# Mutating a nanobody against the toxin RelE

The starting design was a 121-residue nanobody directed at RelE, an addiction module toxin from Alphaproteobacteria. All structures and binding outcomes described here were computed, and none was measured.

Target sequence: MPWRVRFEERAKKDMKRIGSVDRERIARFIRDRIVNRSDPREIGEALAGPFSGYWKYRIGDYRIIAAIEDEVVTVVVVRIGNRREVYR

Starting nanobody: QVQLVETGGGSVQAGDSLTLSCAASERLDDFNLLGWYRQVPGKEREPVAALATIGGGTNYADSVEGRFTISRDNAKNTMYLRMSSLKPEDTAVYYCAASNSFDADEDYDYWGQGTQVTVSS

Backbone model:
Amino acid sequence: MPWRVRFEERAKKDMKRIGSVDRERIARFIRDRIVNRSDPREIGEALAGPFSGYWKYRIGDYRIIAAIEDEVVTVVVVRIGNRREVYR
Amino acid sequence: QVQLVETGGGSVQAGDSLTLSCAASERLDDFNLLGWYRQVPGKEREPVAALATIGGGTNYADSVEGRFTISRDNAKNTMYLRMSSLKPEDTAVYYCAASNSFDADEDYDYWGQGTQVTVSS
Repeated sequence: MPWRVRFEERAKKDMKRIGSVDRERIARFIRDRIVNRSDPREIGEALAGPFSGYWKYRIGDYRIIAAIEDEVVTVVVVRIGNRREVYR
Repeated sequence: QVQLVETGGGSVQAGDSLTLSCAASERLDDFNLLGWYRQVPGKEREPVAALATIGGGTNYADSVEGRFTISRDNAKNTMYLRMSSLKPEDTAVYYCAASNSFDADEDYDYWGQGTQVTVSS
């Protein structure tokens, strides 16, 4: 069963800050690697604590944070961010 | 440059309530994780409360759950820690913190200078 993708408003704003080439890479990754599976959790990492219920995916220096809504078969992208640089 | 400033600390008696405020120089939604920590002299800083800016999920230390509430007001760029039923063991310097991490176990990126809370018997 094909999974749908929905972007929440913060994720849409995140995408606007990303250059067009990287936006296309991220969109293809979501389509081809995350939702093109029977279970989108397979390549994700479950988050814990205050982010419990969310999943993280990596593509290069970017992170995709999503909620998985099984009842409507939808991956809801809530944030997209660059890998945080650790100073020192 | 991100700045966080705590206010609202003070001396109170056991059983009292107190609300701490943390004003941020940036929009709170520009961070992914907001938190409060506390430190008793001679001990390690310990987590008290955390709030995810996505979804609004929270996490509390066992010692404060049910008594403390983390919240925020995006219009004021301010997060809060409402503390009720205060006990002498809640005496500490309280720090607000913010991070762009999605892992509450990692070090937070930005920290306030701290505000003293003293709870007398």

Residues are numbered sequentially along each chain, not by an antibody scheme.

The nanobody sat with all three binding loops on the target. In CDR1, D29 formed a salt bridge with target R10, N32 hydrogen-bonded to target R79, and L33 lay against target P50 and F51. In CDR2, A52 shared that patch, T53 hydrogen-bonded to target R10, and I54 rested on target Y54, V78 and R79. In CDR3, F102 covered target F51, I65 and R79, while A104 touched target P50.

Each mutant was made from, and compared with, the reference: the best design so far, initially this one.

## F102L and D103L

This mutant was predicted to bind worse. The pose shifted, with L102 leaving target F51 and I65 for I80 and G81, and L103 settling against target K56 and R63. The smaller side chain at 102 may have covered the hydrophobic surface less well.

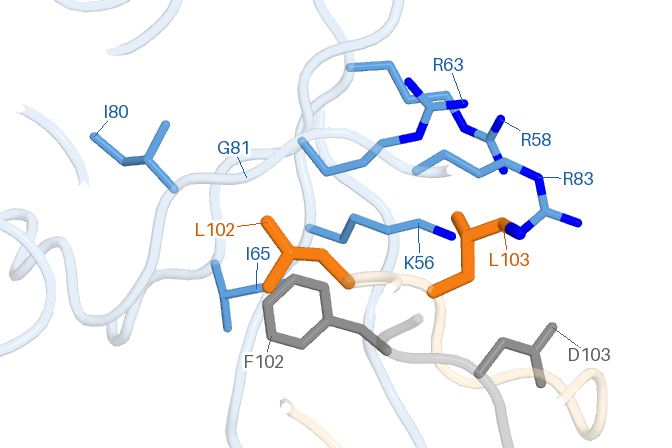
F102L and D103L near target K56, R63 and I80, with the old binder laid onto the new pose, old side chains gray, new ones orange and target residues blue. Here and below, any dashes link polar atoms that lie close in one sampled model; the discussion ignores those that don't recur across predictions.

## F31L, T58I and N100Q

Predicted affinity stayed about level, and the reference was kept. Positions 31 and 58 remained peripheral. Q100 reached target V86, but the D29 salt bridge and T53 backbone hydrogen bond to target R10 were lost, so gains and losses may have cancelled.

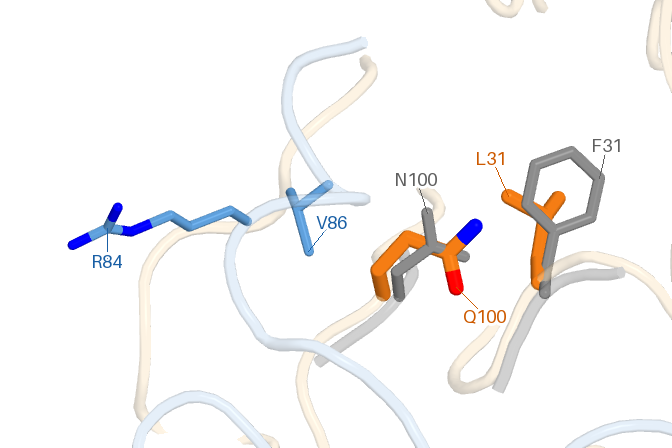
N100Q and F31L, with target R84 and V86.

## N32E and A104F

These mutations were predicted to boost binding greatly, and the mutant became the reference. Where alanine had touched only target P50, F104 lay against target L47, F51, I65 and R79. In the shifted pose, F102 left target F51 and gained R63, I80 and G81. E32 gave up the hydrogen bond to target R79, and D29 its salt bridge. Two aromatic rings on neighbouring surfaces plausibly outweighed those losses, although neither mutation was tested alone.

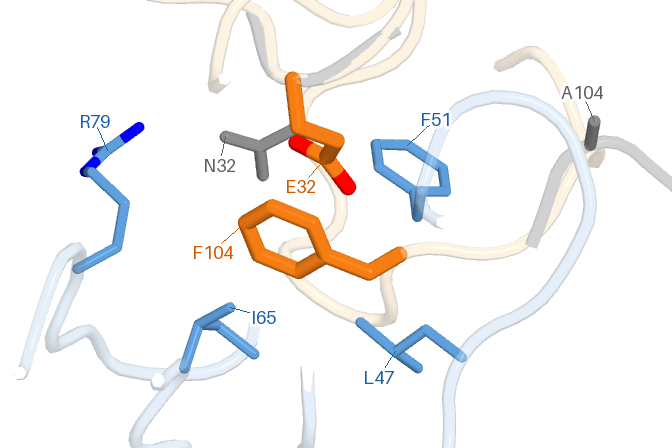
A104F and N32E near target L47, F51, I65 and R79, with the old binder laid onto the new pose.

## G57W and E106D

Predicted affinity fell sharply, and no reliable pose emerged. G57 had grazed target P50, and E106 had rested on it. Tryptophan may have found no room there, or disturbed a CDR2 turn that relied on glycine's flexibility.

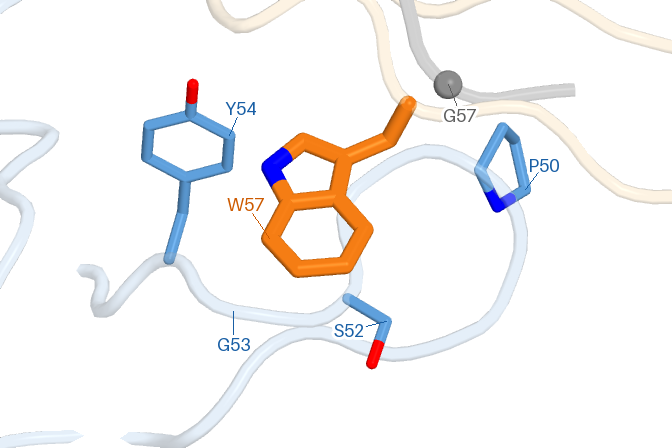
G57W beside target P50, S52, G53 and Y54.

## D29N and E32N

The pair was predicted to diminish binding. N32 regained its hydrogen bond to target R79, but N29 lost the backbone bond to target R10. The pose shifted, and F102 slid from target R63, I80 and G81 back to F51 and I65, perhaps a less favorable seat.

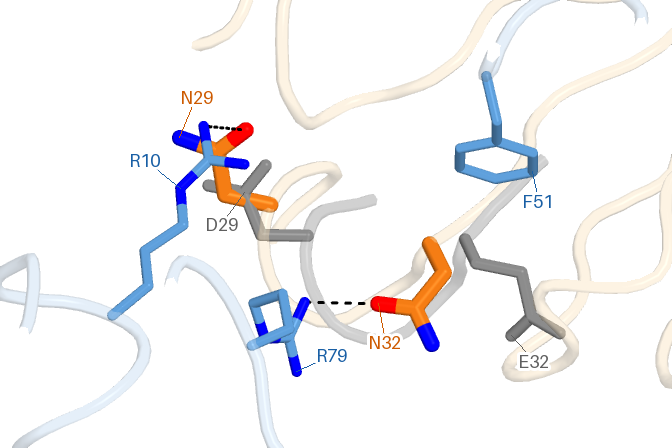
D29N and E32N, with target R10, F51 and R79.

## E32I and S101D

This mutant was predicted to bind worse. I32 lay against target F51 and R79, while D101 traded a backbone-to-backbone hydrogen bond with target R84 for a salt bridge. Further salt bridges formed, but E106 left target P50. Exposed ion pairs compete with water and may not have repaid the lost backbone bond.

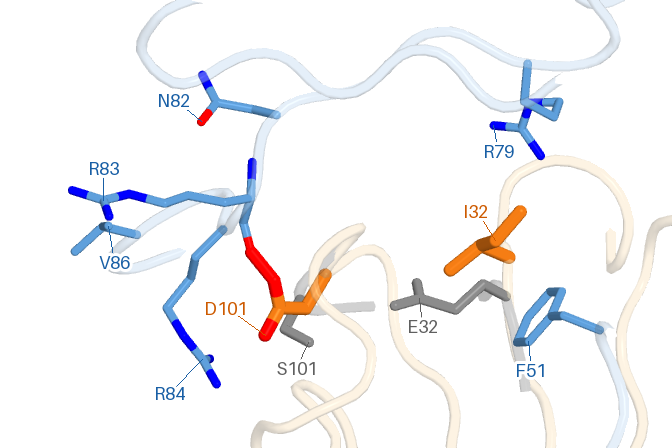
S101D and E32I, with target F51, R79 and R84.

## S101T and D103N

These mutations left predicted affinity essentially unchanged and were not kept. T101 preserved the backbone bond with target R84. N103 retained its backbone bond to target K56 and its contact with R83, losing only the salt bridge to the latter, which suggested that this charge was dispensable.

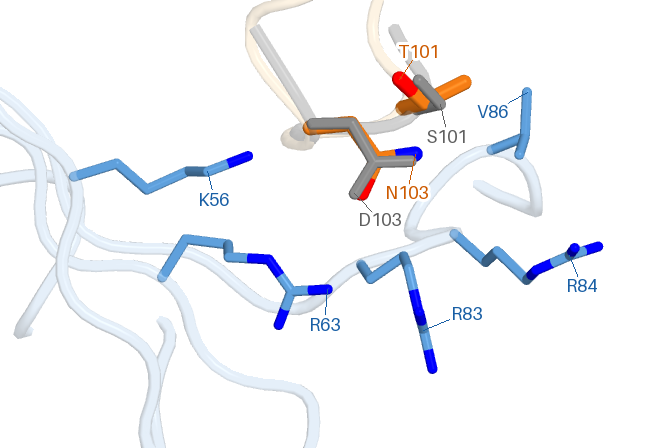
D103N and S101T near target K56, R83 and R84.

## D30W, I54Y and D103Q

Predicted affinity fell. The nanobody's new tyrosine hydrogen-bonded to target E8 and touched target R10, Y54 and V78, but abandoned isoleucine's contacts with target F51 and R79. W30 only brushed target R84, and Q103 behaved much as asparagine had, making the change at 54 a plausible cause.

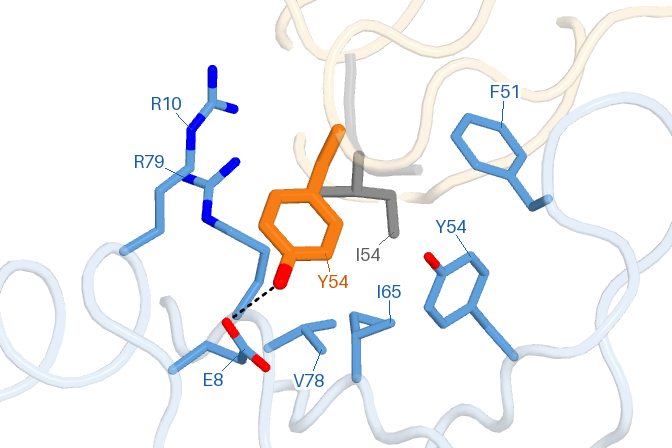
I54Y among target E8, R10, F51, Y54 and R79.

## G57W, S101Y and D103W

This mutant was predicted to bind far worse and had no dependable pose. Large rings replaced the glycine beside target P50 and the small residues bonded to target R84 and K56. Any could have crowded the interface, though G57W had already accompanied such a collapse.

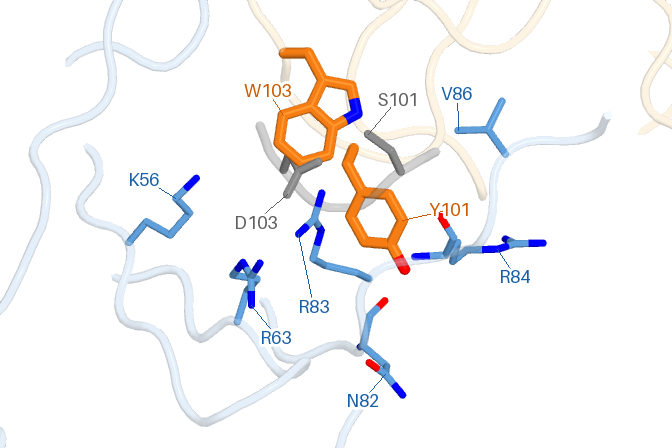
D103W and S101Y near target K56, R83 and R84, with the mutant laid onto the earlier design's pose.

## D103E, F104Y and D109N

Together these were predicted to diminish binding. As the pose shifted, Y104 moved from phenylalanine's hydrophobic site to target G49 and P50, perhaps because its hydroxyl was costly to bury. E103 paired with target K56 but approached the like-charged target E45, and N109 lost touch with target V86.

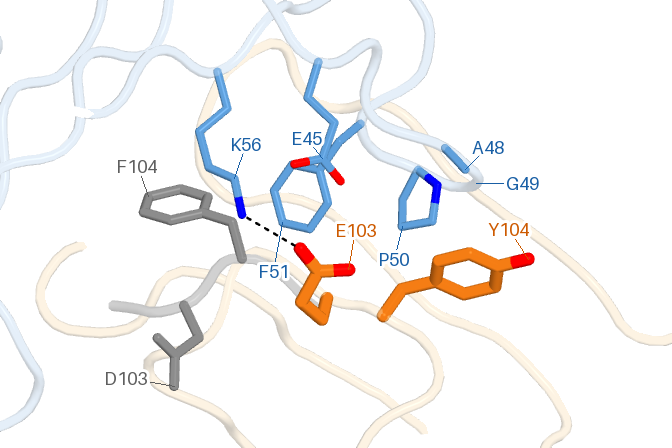
F104Y and D103E near target E45, G49, P50 and K56, with the old binder laid onto the new pose.

## D29S, G55R and D109S

Predicted affinity dropped steeply. S29 kept the backbone bond to target R10, while S109 left target V86. R55 formed a salt bridge with target E8 but came close to target R6. Removing two acids and adding a base probably suited this arginine-rich surface poorly.

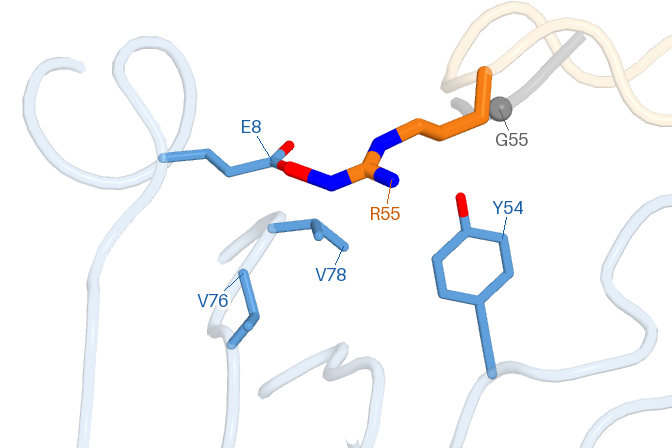
G55R beside target E8, Y54 and V78.

## N100Q and E106V

The mutant was predicted to bind worse. Q100 skimmed target E85 and V86, V106 still rested on target P50, and F102 lost target R63. Since N100Q had appeared in a neutral mutant, the loss of the acid at 106 was the likelier cause.

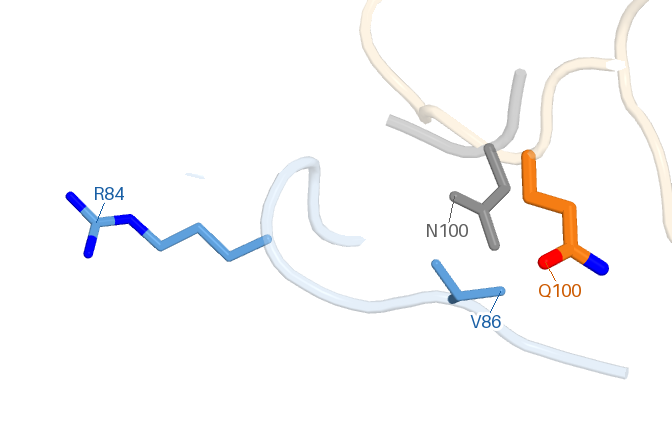
N100Q near target R84 and V86.

## G57F and N59Y

These mutations were predicted to diminish binding severely. F57 pressed against target P50, while Y59 lost asparagine's contact with it. New contacts with target R17 and Y87 brought no evident benefit. Again, bulk at 57 may have strained CDR2.

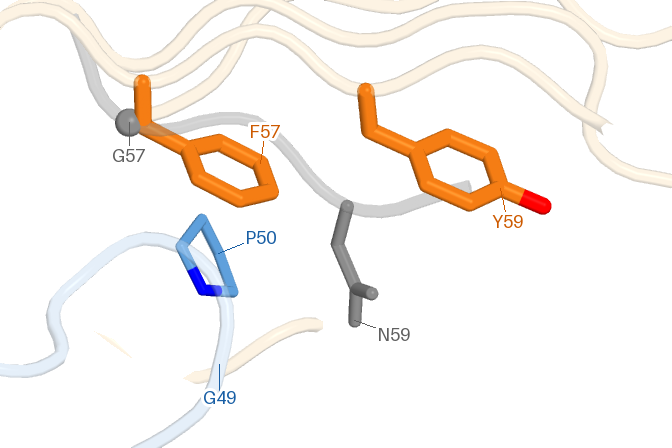
G57F and N59Y, with target G49 and P50.

## D29N, G56D and N100D

Predicted affinity rose, and this mutant became the reference. N29 kept the backbone bond to target R10 and now also packed against it. D56 made no lasting contact, and D100 only grazed target R84. The extra net negative charge may have attracted the basic target, but the individual contributions were not separated.

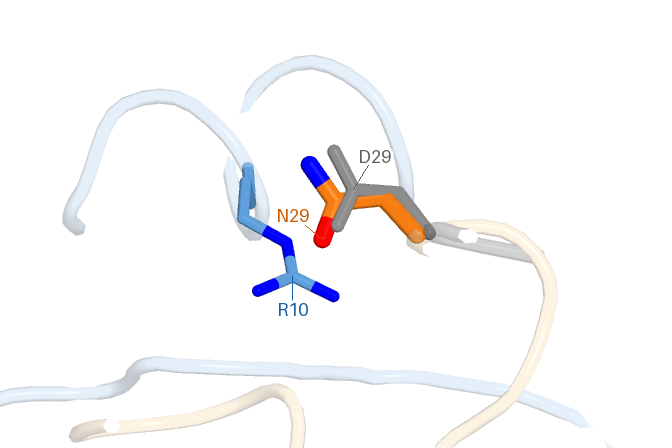
D29N beside target R10.

## N29S, E32N and F102L

This mutant was predicted to bind much worse. S29 no longer packed on target R10, and L102 lost target R63 and I80. N32 hydrogen-bonded to target R79, but the backbone bonds from T53 to target R10 and from S101 to target R84 disappeared. The smaller residue at 102 may have loosened its surroundings.

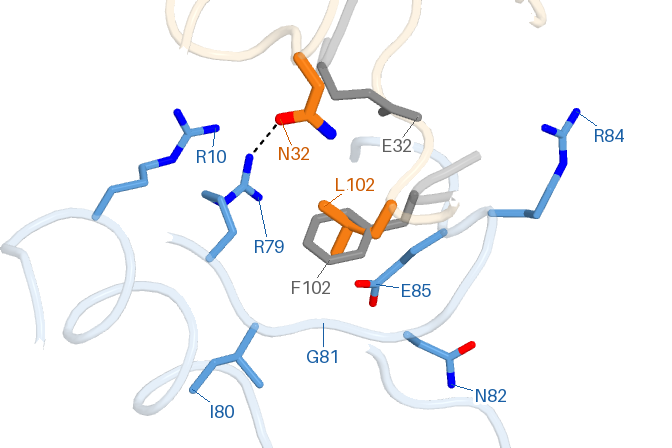
F102L and E32N near target R79, I80, G81 and R84.

## I54L and F102D

Predicted affinity fell heavily. L54 lost target F51 and R79, and D102 retained only target G81. Backbone bonds to target R10 and R84 vanished too. Even among arginines, a short acid apparently could not replace a broad, flat ring.

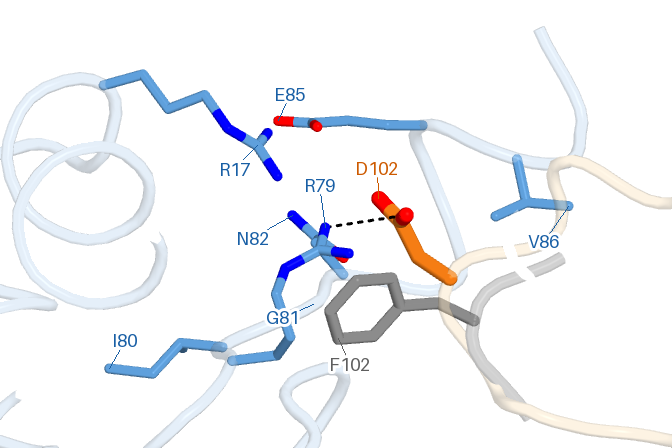
F102D near target R79, I80 and G81.

## E32N, D100N and F104Y

This combination was predicted to bind worse. N32 bonded to target R79 and N100 touched target Y87, but the pose shifted and S101 lost its backbone bond. Y104 again left the hydrophobic site, this time for target A48, G49 and P50, strengthening the inference that its hydroxyl fitted poorly.

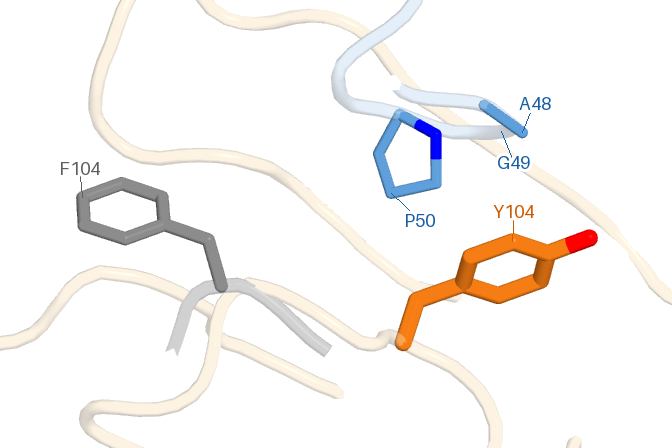
F104Y near target A48, G49 and P50, with the old binder laid onto the new pose.

## N59S and D100S

The two serines were predicted to diminish binding. S59 touched target G49 instead of P50, and S100 barely reached target Y87. T53 and S101 lost their backbone bonds, suggesting that these peripheral positions helped to hold the loops in place.

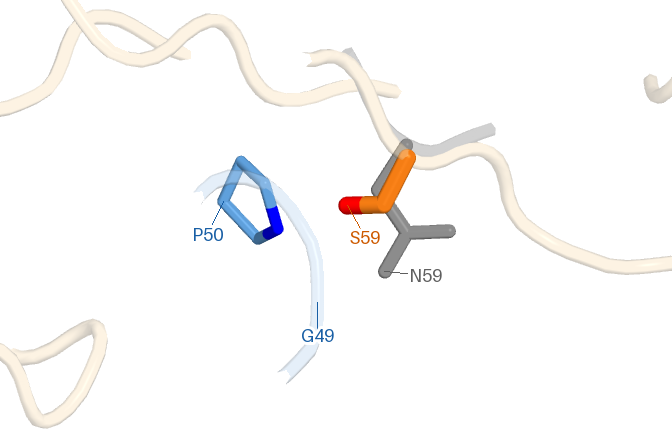
N59S beside target G49 and P50.

## N29D, A50Y and G57L

Predicted affinity plunged, leaving no credible pose. Aspartate at 29 had been accommodated before, so crowding seemed likelier: the nanobody's A50 and G57 both lay next to target P50, and both were enlarged.

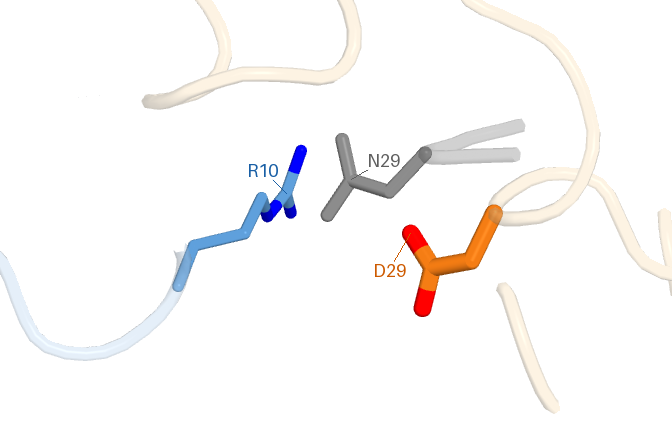
N29D beside target R10.

## The final design

The best design overall carried N32E and A104F, followed by D29N, G56D and N100D. It was predicted to bind far better than the starting design, with a confidently modelled interface.

Final nanobody: QVQLVETGGGSVQAGDSLTLSCAASERLNDFELLGWYRQVPGKEREPVAALATIGDGTNYADSVEGRFTISRDNAKNTMYLRMSSLKPEDTAVYYCAASDSFDFDEDYDYWGQGTQVTVSS

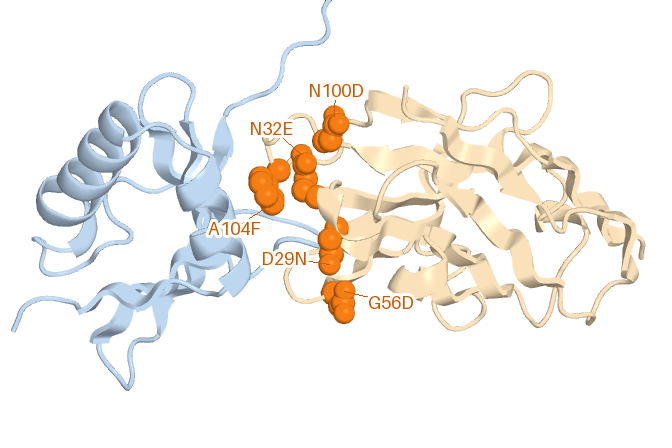
The final complex, with the target pale blue, the binder pale orange and side chains that differ from the start as orange spheres.

## What the target wants from a binder

The predictions favored two phenylalanines in CDR3: F104 on target L47, F51, I65 and R79, and F102 on target R63, R79, I80 and G81. I54 complemented them on target F51, Y54 and R79, while L33, A50, A52, N59 and E106 surrounded target P50. Around this core, the preferred pose had backbone hydrogen bonds from N29 and T53 to target R10, from S101 to target R84, and from D103 to target K56. Small polar side chains suited these positions, and acids at 32, 56, 100 and 106 accompanied the best predicted binding.

The predictions disfavored bulk at 57, tyrosine at 104, leucine or aspartate at 102, replacement of I54, and added positive charge. New salt bridges did not rescue mutants that disturbed the packing or backbone bonds. Because every mutant combined several mutations, these preferences remain inferences, firmest where a pattern recurred.